Biochemist: What is the target, and where does the binder sit?

Structural biologist: It is a protein from Posidoniimonas corsicana containing a transcriptional coactivator p15 (PC4) C-terminal domain. The site spans beta strands and nearby loops, with several positively charged and aromatic side chains. All structures and outcomes here are computed, not measured in an experiment.

Biochemist: The target sequence is: MTNSTTKNAPVDRVRLGRISAAIWKQTAGDGKTFYNFTIERSYKDEAGNYQSAASFSLGDALVVAKLANLVDTRIRKLMDAEYAASRSDEEYGDAE

The starting design, a 74-residue helical minibinder, is: MSEALREFIEVMKNYLNEGEAKLFIRLVETHGKVRRRAEKLARMFREKVKKESYNKAAIILENYVLDILEEYGQ

The two are predicted to dock like this:
Amino acid sequence: MTNSTTKNAPVDRVRLGRISAAIWKQTAGDGKTFYNFTIERSYKDEAGNYQSAASFSLGDALVVAKLANLVDTRIRKLMDAEYAASRSDEEYGDAE
Amino acid sequence: MSEALREFIEVMKNYLNEGEAKLFIRLVETHGKVRRRAEKLARMFREKVKKESYNKAAIILENYVLDILEEYGQ
């Protein structure tokens, strides 16, 4: 079972510069799935190692806004594709 | 190039934008200094994936690749 890439891995991501959004598919306690997302910026600490943070400066604000817009589009496409796939199985059988 | 680097490049193709990935590959193929740095990054990725999730390790290493691109390709 290919667990390392399928468990808690993002289903999609978008990056603008050093700021990125990750889209996650989660399973609720009742088995229903839903999407959420995170936005983080990458920076180099004093030791020279890259870290991430979910806090931003004014200069990042419009980048974050654009990422949120792109995330909205991508999540909606994912939801539409899931709906279409479930309905095409039923509609294919009816419409043939 | 090493197997580690080949694997690392495939990972980075899923994280970098298309133009960035093409540039990184070209630089690895044409610049010895870039190739040596990329070999080190590939080994670092293998070690980080043991301690971090695949996605977190990949994001961290992507930043070092972006540093290379800023130095050589811009």

The first round changes the binder's fourth helix with Y64E. What happens?

Structural biologist: Predicted affinity holds steady, so the starting design remains the parent, our best so far. Tyr64 packs against the target's Tyr50 and hydrogen bonds to the backbone of its Gly48. Glutamate keeps the packing without that bond, suggesting the bond is dispensable here.

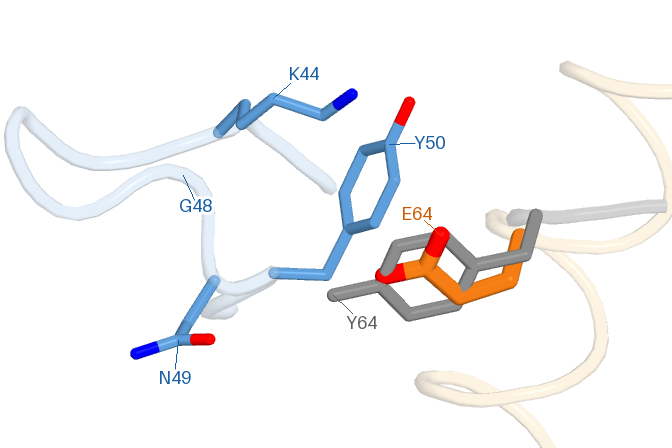
Y64E near target Lys44, Gly48, Asn49 and Tyr50, with the old side chain gray, the new one orange and target residues blue. Each close-up shows one of several predicted models, with close polar atoms joined by dashes; a bond that most other predictions lack is treated as absent in the text.

Biochemist: What about E20M in helix 2, with L66S and E70Q in helix 4?

Structural biologist: Predicted affinity falls, and the variant has no reliable placement. In the parent, Glu20 and Glu70 form salt bridges to the target's Arg15 and Arg18 respectively, while Leu66 lies against both. Losing two charges and a nonpolar surface could matter, but I cannot separate their effects.

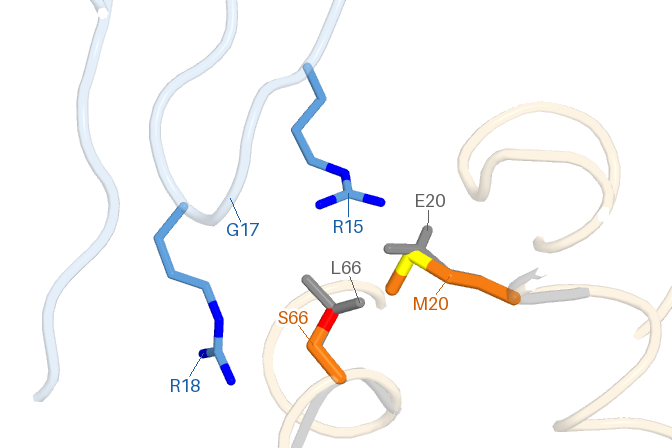
L66S and E20M overlaid on the parent's pose, near target Arg15, Gly17 and Arg18.

Biochemist: How does N55Y, early in helix 4, fare?

Structural biologist: Predicted affinity rises sharply, and this becomes the parent. Asn55 packs only against the target's Pro10. Tyrosine also reaches its Trp24 and Arg13, hydrogen bonding to the latter, although the binder's Tyr15 loses a backbone hydrogen bond to that arginine. A broad ring probably suits the flat surfaces of proline, tryptophan and arginine.

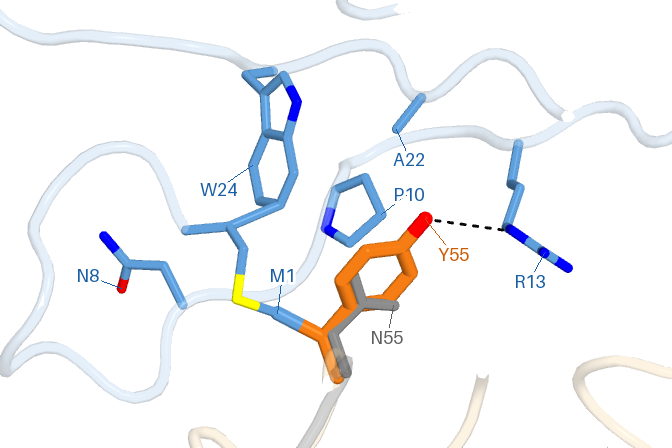
N55Y with target Pro10, Arg13, Ala22 and Trp24.

Biochemist: Next come S53D, in the loop before helix 4, Y55N and K56F.

Structural biologist: They lower predicted affinity. Asp53 only grazes the target's Thr6, and Phe56 finds no lasting partner, where lysine brushed the target's Ser52. Asn55 gives up all the tyrosine's contacts, though the binder's Ile59 now meets the target's Arg13. I suspect the missing ring, but this round does not isolate it.

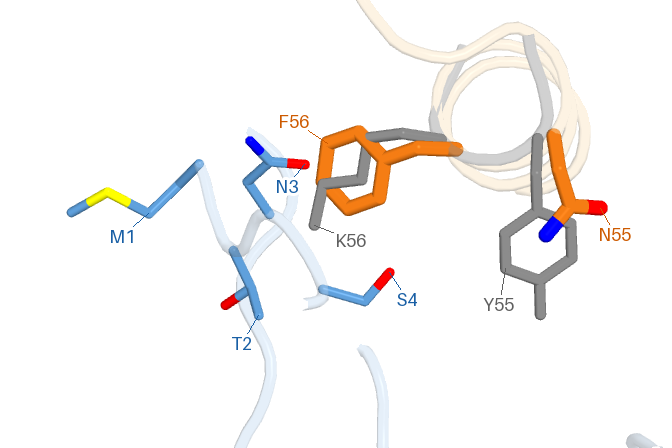
Y55N and K56F, with the old binder overlaid on the new pose, near target Met1, Thr2, Asn3 and Ser4.

Biochemist: And Y15H in helix 1, together with E62R and E70I in helix 4?

Structural biologist: There is a large fall in predicted affinity. His15 still rests on the target's Arg13. But Glu62 paired with the target's Arg13 and Arg15, whereas Arg62 brings positive charge beside Arg15, despite hydrogen bonding to the target's Ser20. Ile70 cannot keep the salt bridge to the target's Arg18. Binder residues 55, 63 and 64 also lose hydrogen bonds while packing grows elsewhere. Poorer charge matching is a plausible cause.

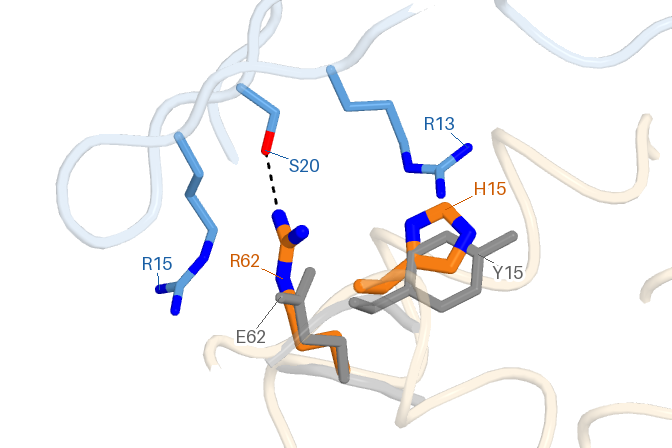
E62R and Y15H near target Arg13, Arg15 and Ser20.

Biochemist: What does Y15D do alone?

Structural biologist: Predicted affinity falls. Tyr15 lies against the target's Arg13, while the short aspartate makes no stable contact, and the binder's Tyr55 loses its hydrogen bond to that arginine. A negative charge apparently cannot replace the packing if it never engages its partner.

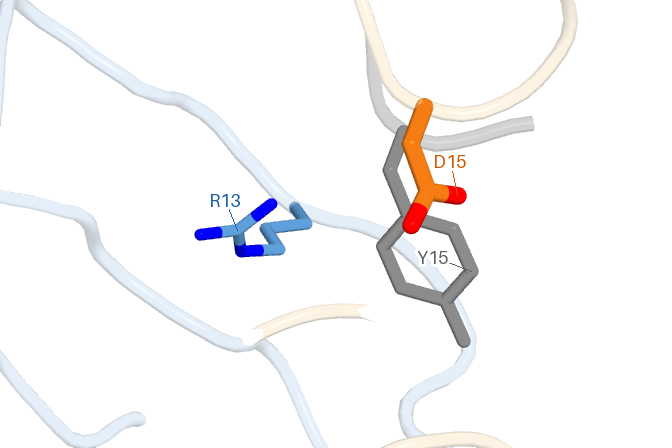
Y15D beside target Arg13.

Biochemist: What about D67S, in helix 4?

Structural biologist: Predicted affinity falls steeply, with no dependable binding arrangement. Asp67 forms salt bridges to the target's Arg18 and Lys44, and both hydrogen bonds to and packs against its Tyr50. Serine is shorter and neutral, so it presumably cannot hold that network together.

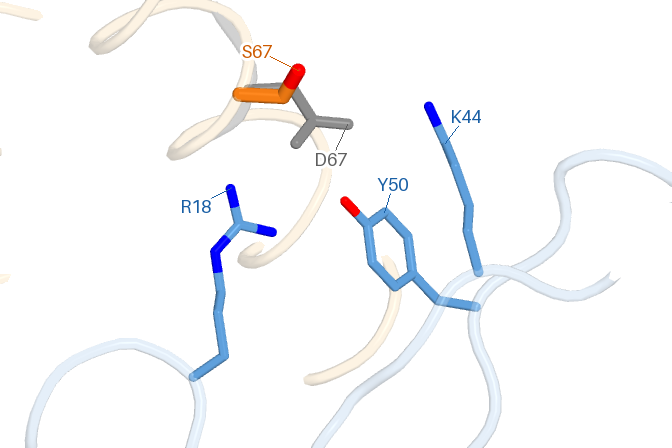
D67S overlaid on the parent's pose, near target Arg18, Lys44 and Tyr50.

Biochemist: Then S53A, L66V and E70R together?

Structural biologist: Again a large fall in predicted affinity, and the docking is uncertain. The binder's Ser53 has no regular contact to lose. Valine has less reach than Leu66 toward the target's Arg15 and Arg18, and Arg70 reverses a charge that paired with Arg18. Either could contribute.

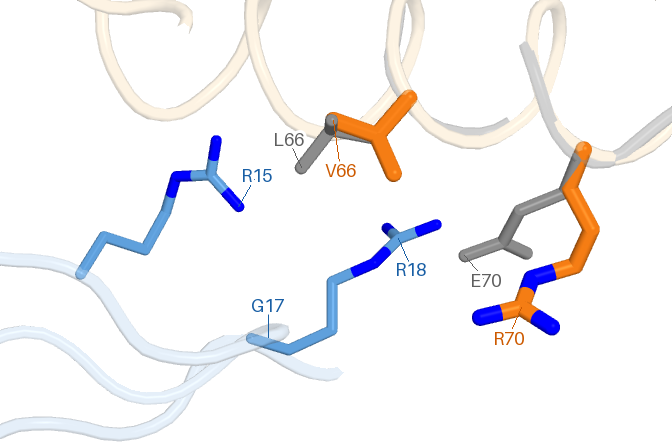
L66V and E70R overlaid on the parent's pose, near target Arg15, Gly17 and Arg18.

Biochemist: How about K56Q, I60Y and N63M, all in helix 4?

Structural biologist: Predicted affinity rises, and all three join Tyr55 in the new parent. Gln56 makes no lasting contact. Tyr60 packs against the target's Tyr50, which isoleucine only skimmed. Met63 gives up asparagine's side-chain hydrogen bonds to the target's Arg18 and Ser42, but keeps the backbone bond to Arg18 and packs against both, as well as Tyr50. The binder's Ile59 settles against the target's Arg13, while Tyr55 loses its hydrogen bond there. Broader packing seems to outweigh the lost bonds, though the credit belongs to the set.

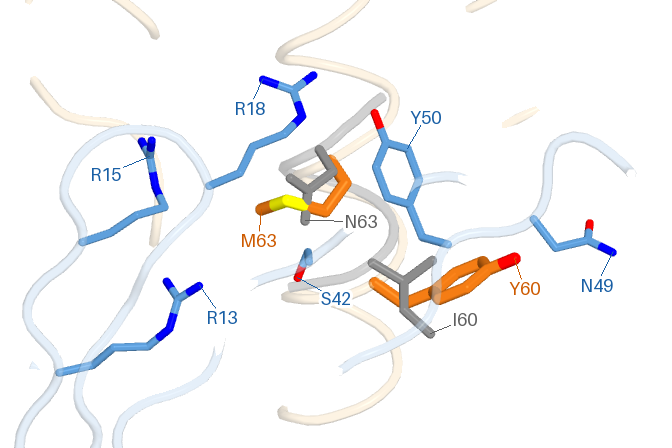
N63M and I60Y near target Arg18, Ser42 and Tyr50.

Biochemist: What happens with D67N on that parent?

Structural biologist: Predicted affinity falls a long way, and no trustworthy pose emerges. Asparagine is about the size of aspartate and can hydrogen bond, but cannot form salt bridges with the target's Arg18 and Lys44. Taken with the serine result, this points to a need for charge.

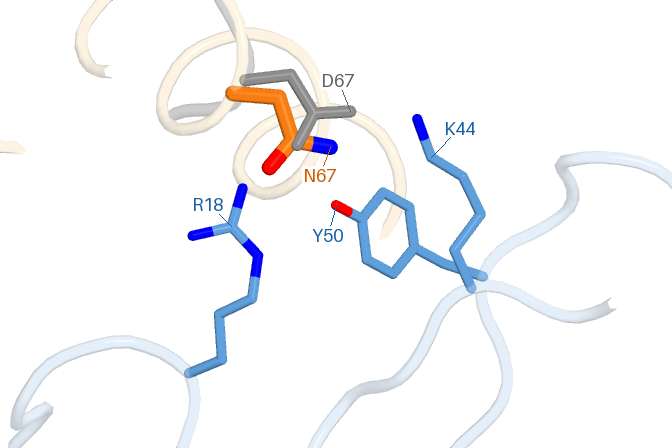
D67N overlaid on the parent's pose, near target Arg18, Lys44 and Tyr50.

Biochemist: And N14L, in helix 1?

Structural biologist: It leaves predicted affinity essentially unchanged, and the parent stays. Neither asparagine nor leucine touches the target consistently, so the added nonpolar surface seems to have nothing to work on.

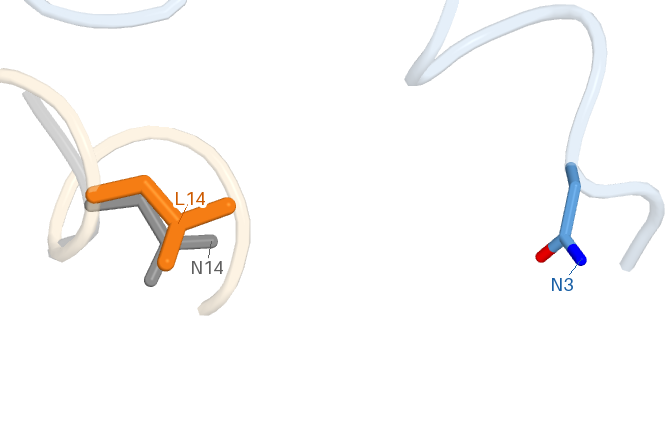
N14L with target Asn3.

Biochemist: Now K33L in helix 3, with Y60Q and M63Y.

Structural biologist: Predicted affinity falls heavily, and the placement is doubtful. The binder's Lys33 has no steady partner on the target. Glutamine removes the ring lying against the target's Tyr50, and a rigid tyrosine may fit poorly where flexible Met63 nestles among its Arg18, Ser42 and Tyr50. Neither explanation is tested separately.

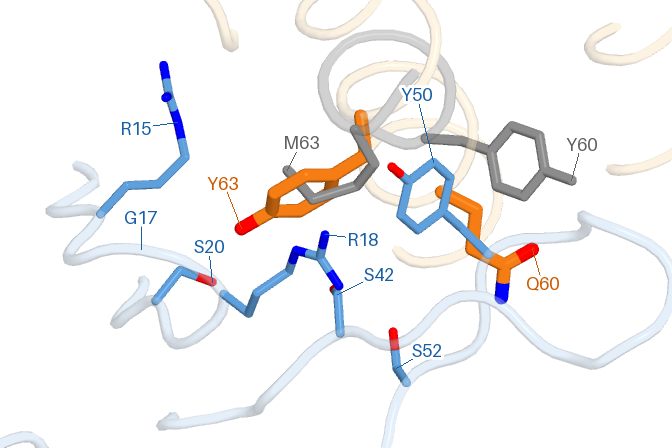
M63Y and Y60Q near target Arg18, Ser42 and Tyr50.

Biochemist: What do N14Y, E62L and M63L give?

Structural biologist: A steep fall in predicted affinity, without a convincing pose. The binder's Asn14 lies outside the stable interface. Leu62 cannot retain glutamate's salt bridges to the target's Arg13 and Arg15, and branched Leu63 may pack differently from methionine. Both rounds that remove Glu62 fare badly, but each carries other changes.

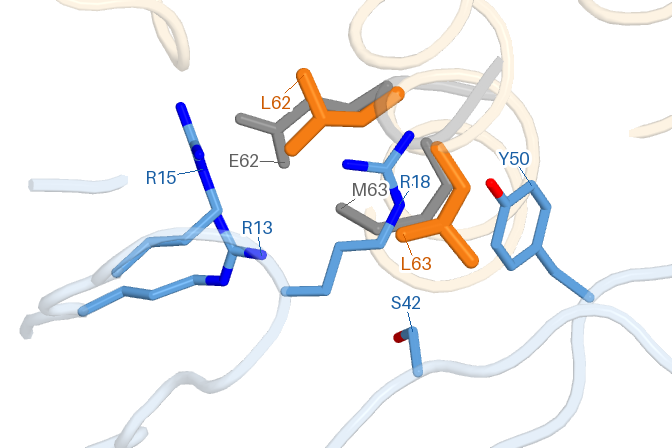
M63L and E62L overlaid on the parent's pose, near target Arg13, Arg15, Arg18, Ser42 and Tyr50.

Biochemist: What about Y55N by itself?

Structural biologist: Predicted affinity falls. In this parent, Tyr55 covers the target's Ala9, Pro10 and Arg13, and asparagine holds on to none of them. The tyrosine has no hydrogen bond to Arg13 here, so its value probably lies mostly in packing.

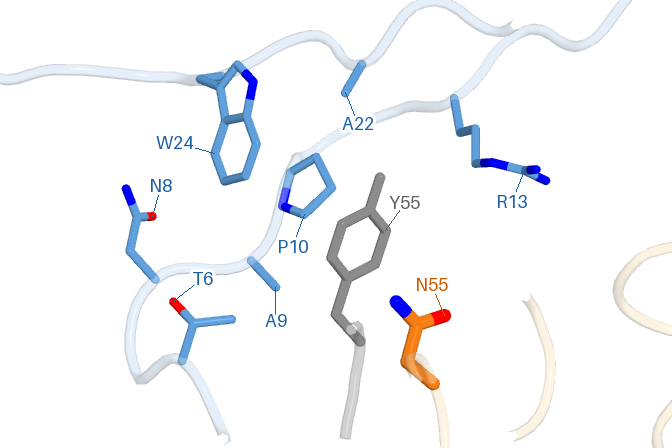
Y55N near target Ala9, Pro10, Arg13 and Trp24.

Biochemist: How do Y54W, I59R and D67E fare, all in helix 4?

Structural biologist: Predicted affinity falls sharply, despite new contacts. Trp54 reaches the target's Thr6, where tyrosine had no steady partner. Arg59 trades packing on the target's Arg13 for a salt bridge to its Glu40 and a hydrogen bond to its Ser52. Glu67 keeps the target's Lys44 and Tyr50 but loses Arg18, and the binder's Met63 and Tyr64 each lose a hydrogen bond involving backbone. Side-chain length may matter at 67 as well as charge, though the other changes cloud that reading.

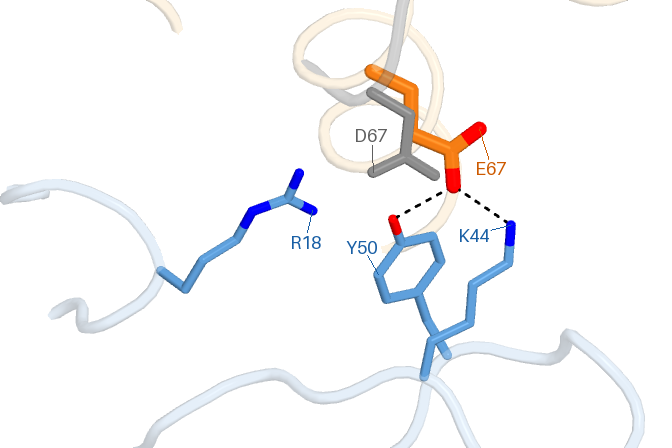
D67E near target Arg18, Lys44 and Tyr50.

Biochemist: And S53F, in the loop?

Structural biologist: Predicted affinity stays about level, so the change is not carried forward. Phenylalanine packs against the target's Asn8, where serine had no regular contact, and the binder's Tyr55 regains its hydrogen bond to the target's Arg13. The contacts do not explain why nothing improves.

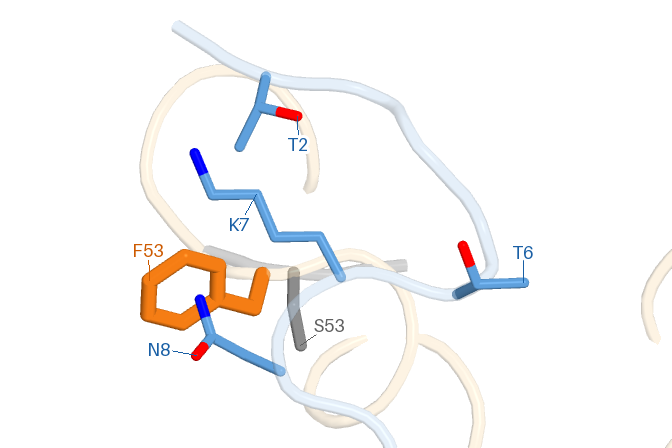
S53F near target Thr6, Lys7 and Asn8.

Biochemist: What comes of Y64K, D67N and E70D?

Structural biologist: A large fall in predicted affinity, with no reliable docking. Lys64 replaces a ring that packs on the target's Tyr50 and hydrogen bonds to the backbone of its Gly48 and Tyr50. Asp70 shortens the acid paired with the target's Arg18. D67N alone already causes a large fall, so this says little about the other two.

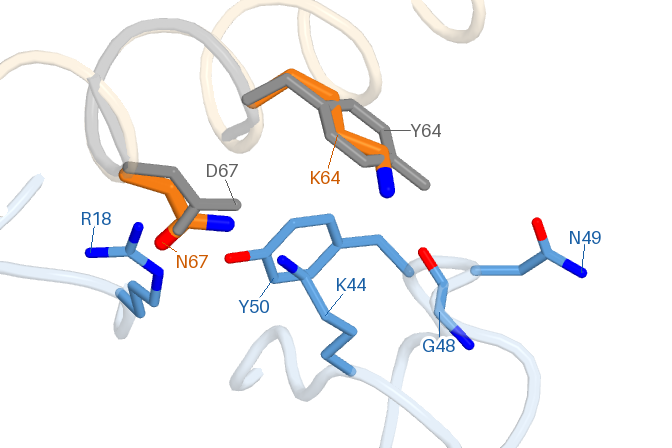
D67N and Y64K overlaid on the parent's pose, near target Arg18, Lys44, Gly48 and Tyr50.

Biochemist: And Y55N with I59S and Y60Q?

Structural biologist: Predicted affinity falls markedly. Asn55 packs on the target's Pro10 and Trp24 but loses its Ala9 and Arg13. Ser59 and Gln60 only graze the target's Arg13 and Tyr50 respectively, where their predecessors packed, and the binder's Tyr15 returns to Arg13. The fall exceeds that for Y55N alone, suggesting that packing at 59, 60 or both also counts.

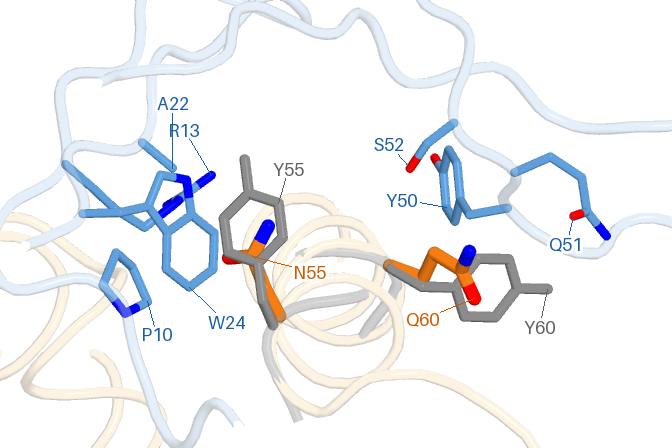
Y55N and Y60Q, with the old binder overlaid on the new pose, near target Pro10, Arg13, Trp24 and Tyr50.

Biochemist: Which design is best overall?

Structural biologist: The one carrying N55Y, K56Q, I60Y and N63M. Its predicted affinity is far above the start's, and its modelled interface is confident. Its sequence is: MSEALREFIEVMKNYLNEGEAKLFIRLVETHGKVRRRAEKLARMFREKVKKESYYQAAIYLEMYVLDILEEYGQ

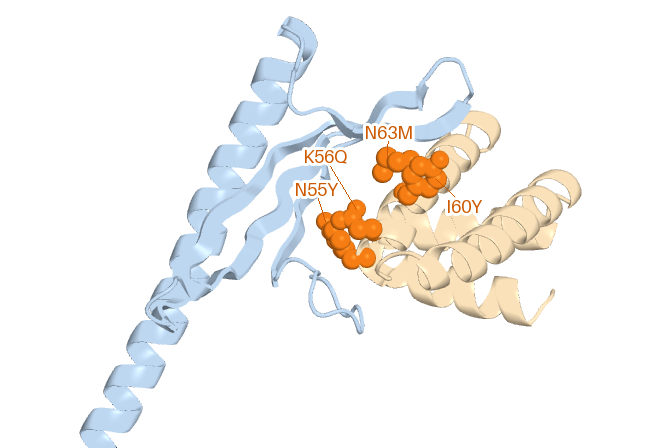
The final complex, with the target pale blue, the binder pale orange and side chains that differ from the start as orange spheres.

Biochemist: So what does this target want from a binder?

Structural biologist: The predictions favor a helix that combines acids with broad packing. The clearest preferences are the binder's Asp67, linking the target's Arg18, Lys44 and Tyr50, and Tyr55, covering its Ala9, Pro10 and Arg13. On evidence from combined changes, they also favor glutamates at binder positions 20, 62 and 70 facing the target's arginines, nonpolar Ile59 and Leu66 against those arginines, and aromatic Tyr60 and flexible Met63 against its Tyr50.

Binder position 64 tolerates glutamate in the starting design, and larger nonpolar side chains at 14 or 53 bring no predicted gain. The changes to avoid are neutralizing Asp67, putting asparagine at 55 or aspartate at 15 and, more tentatively, placing positive charge at 62 or 70 or swapping the packing residues for smaller polar ones.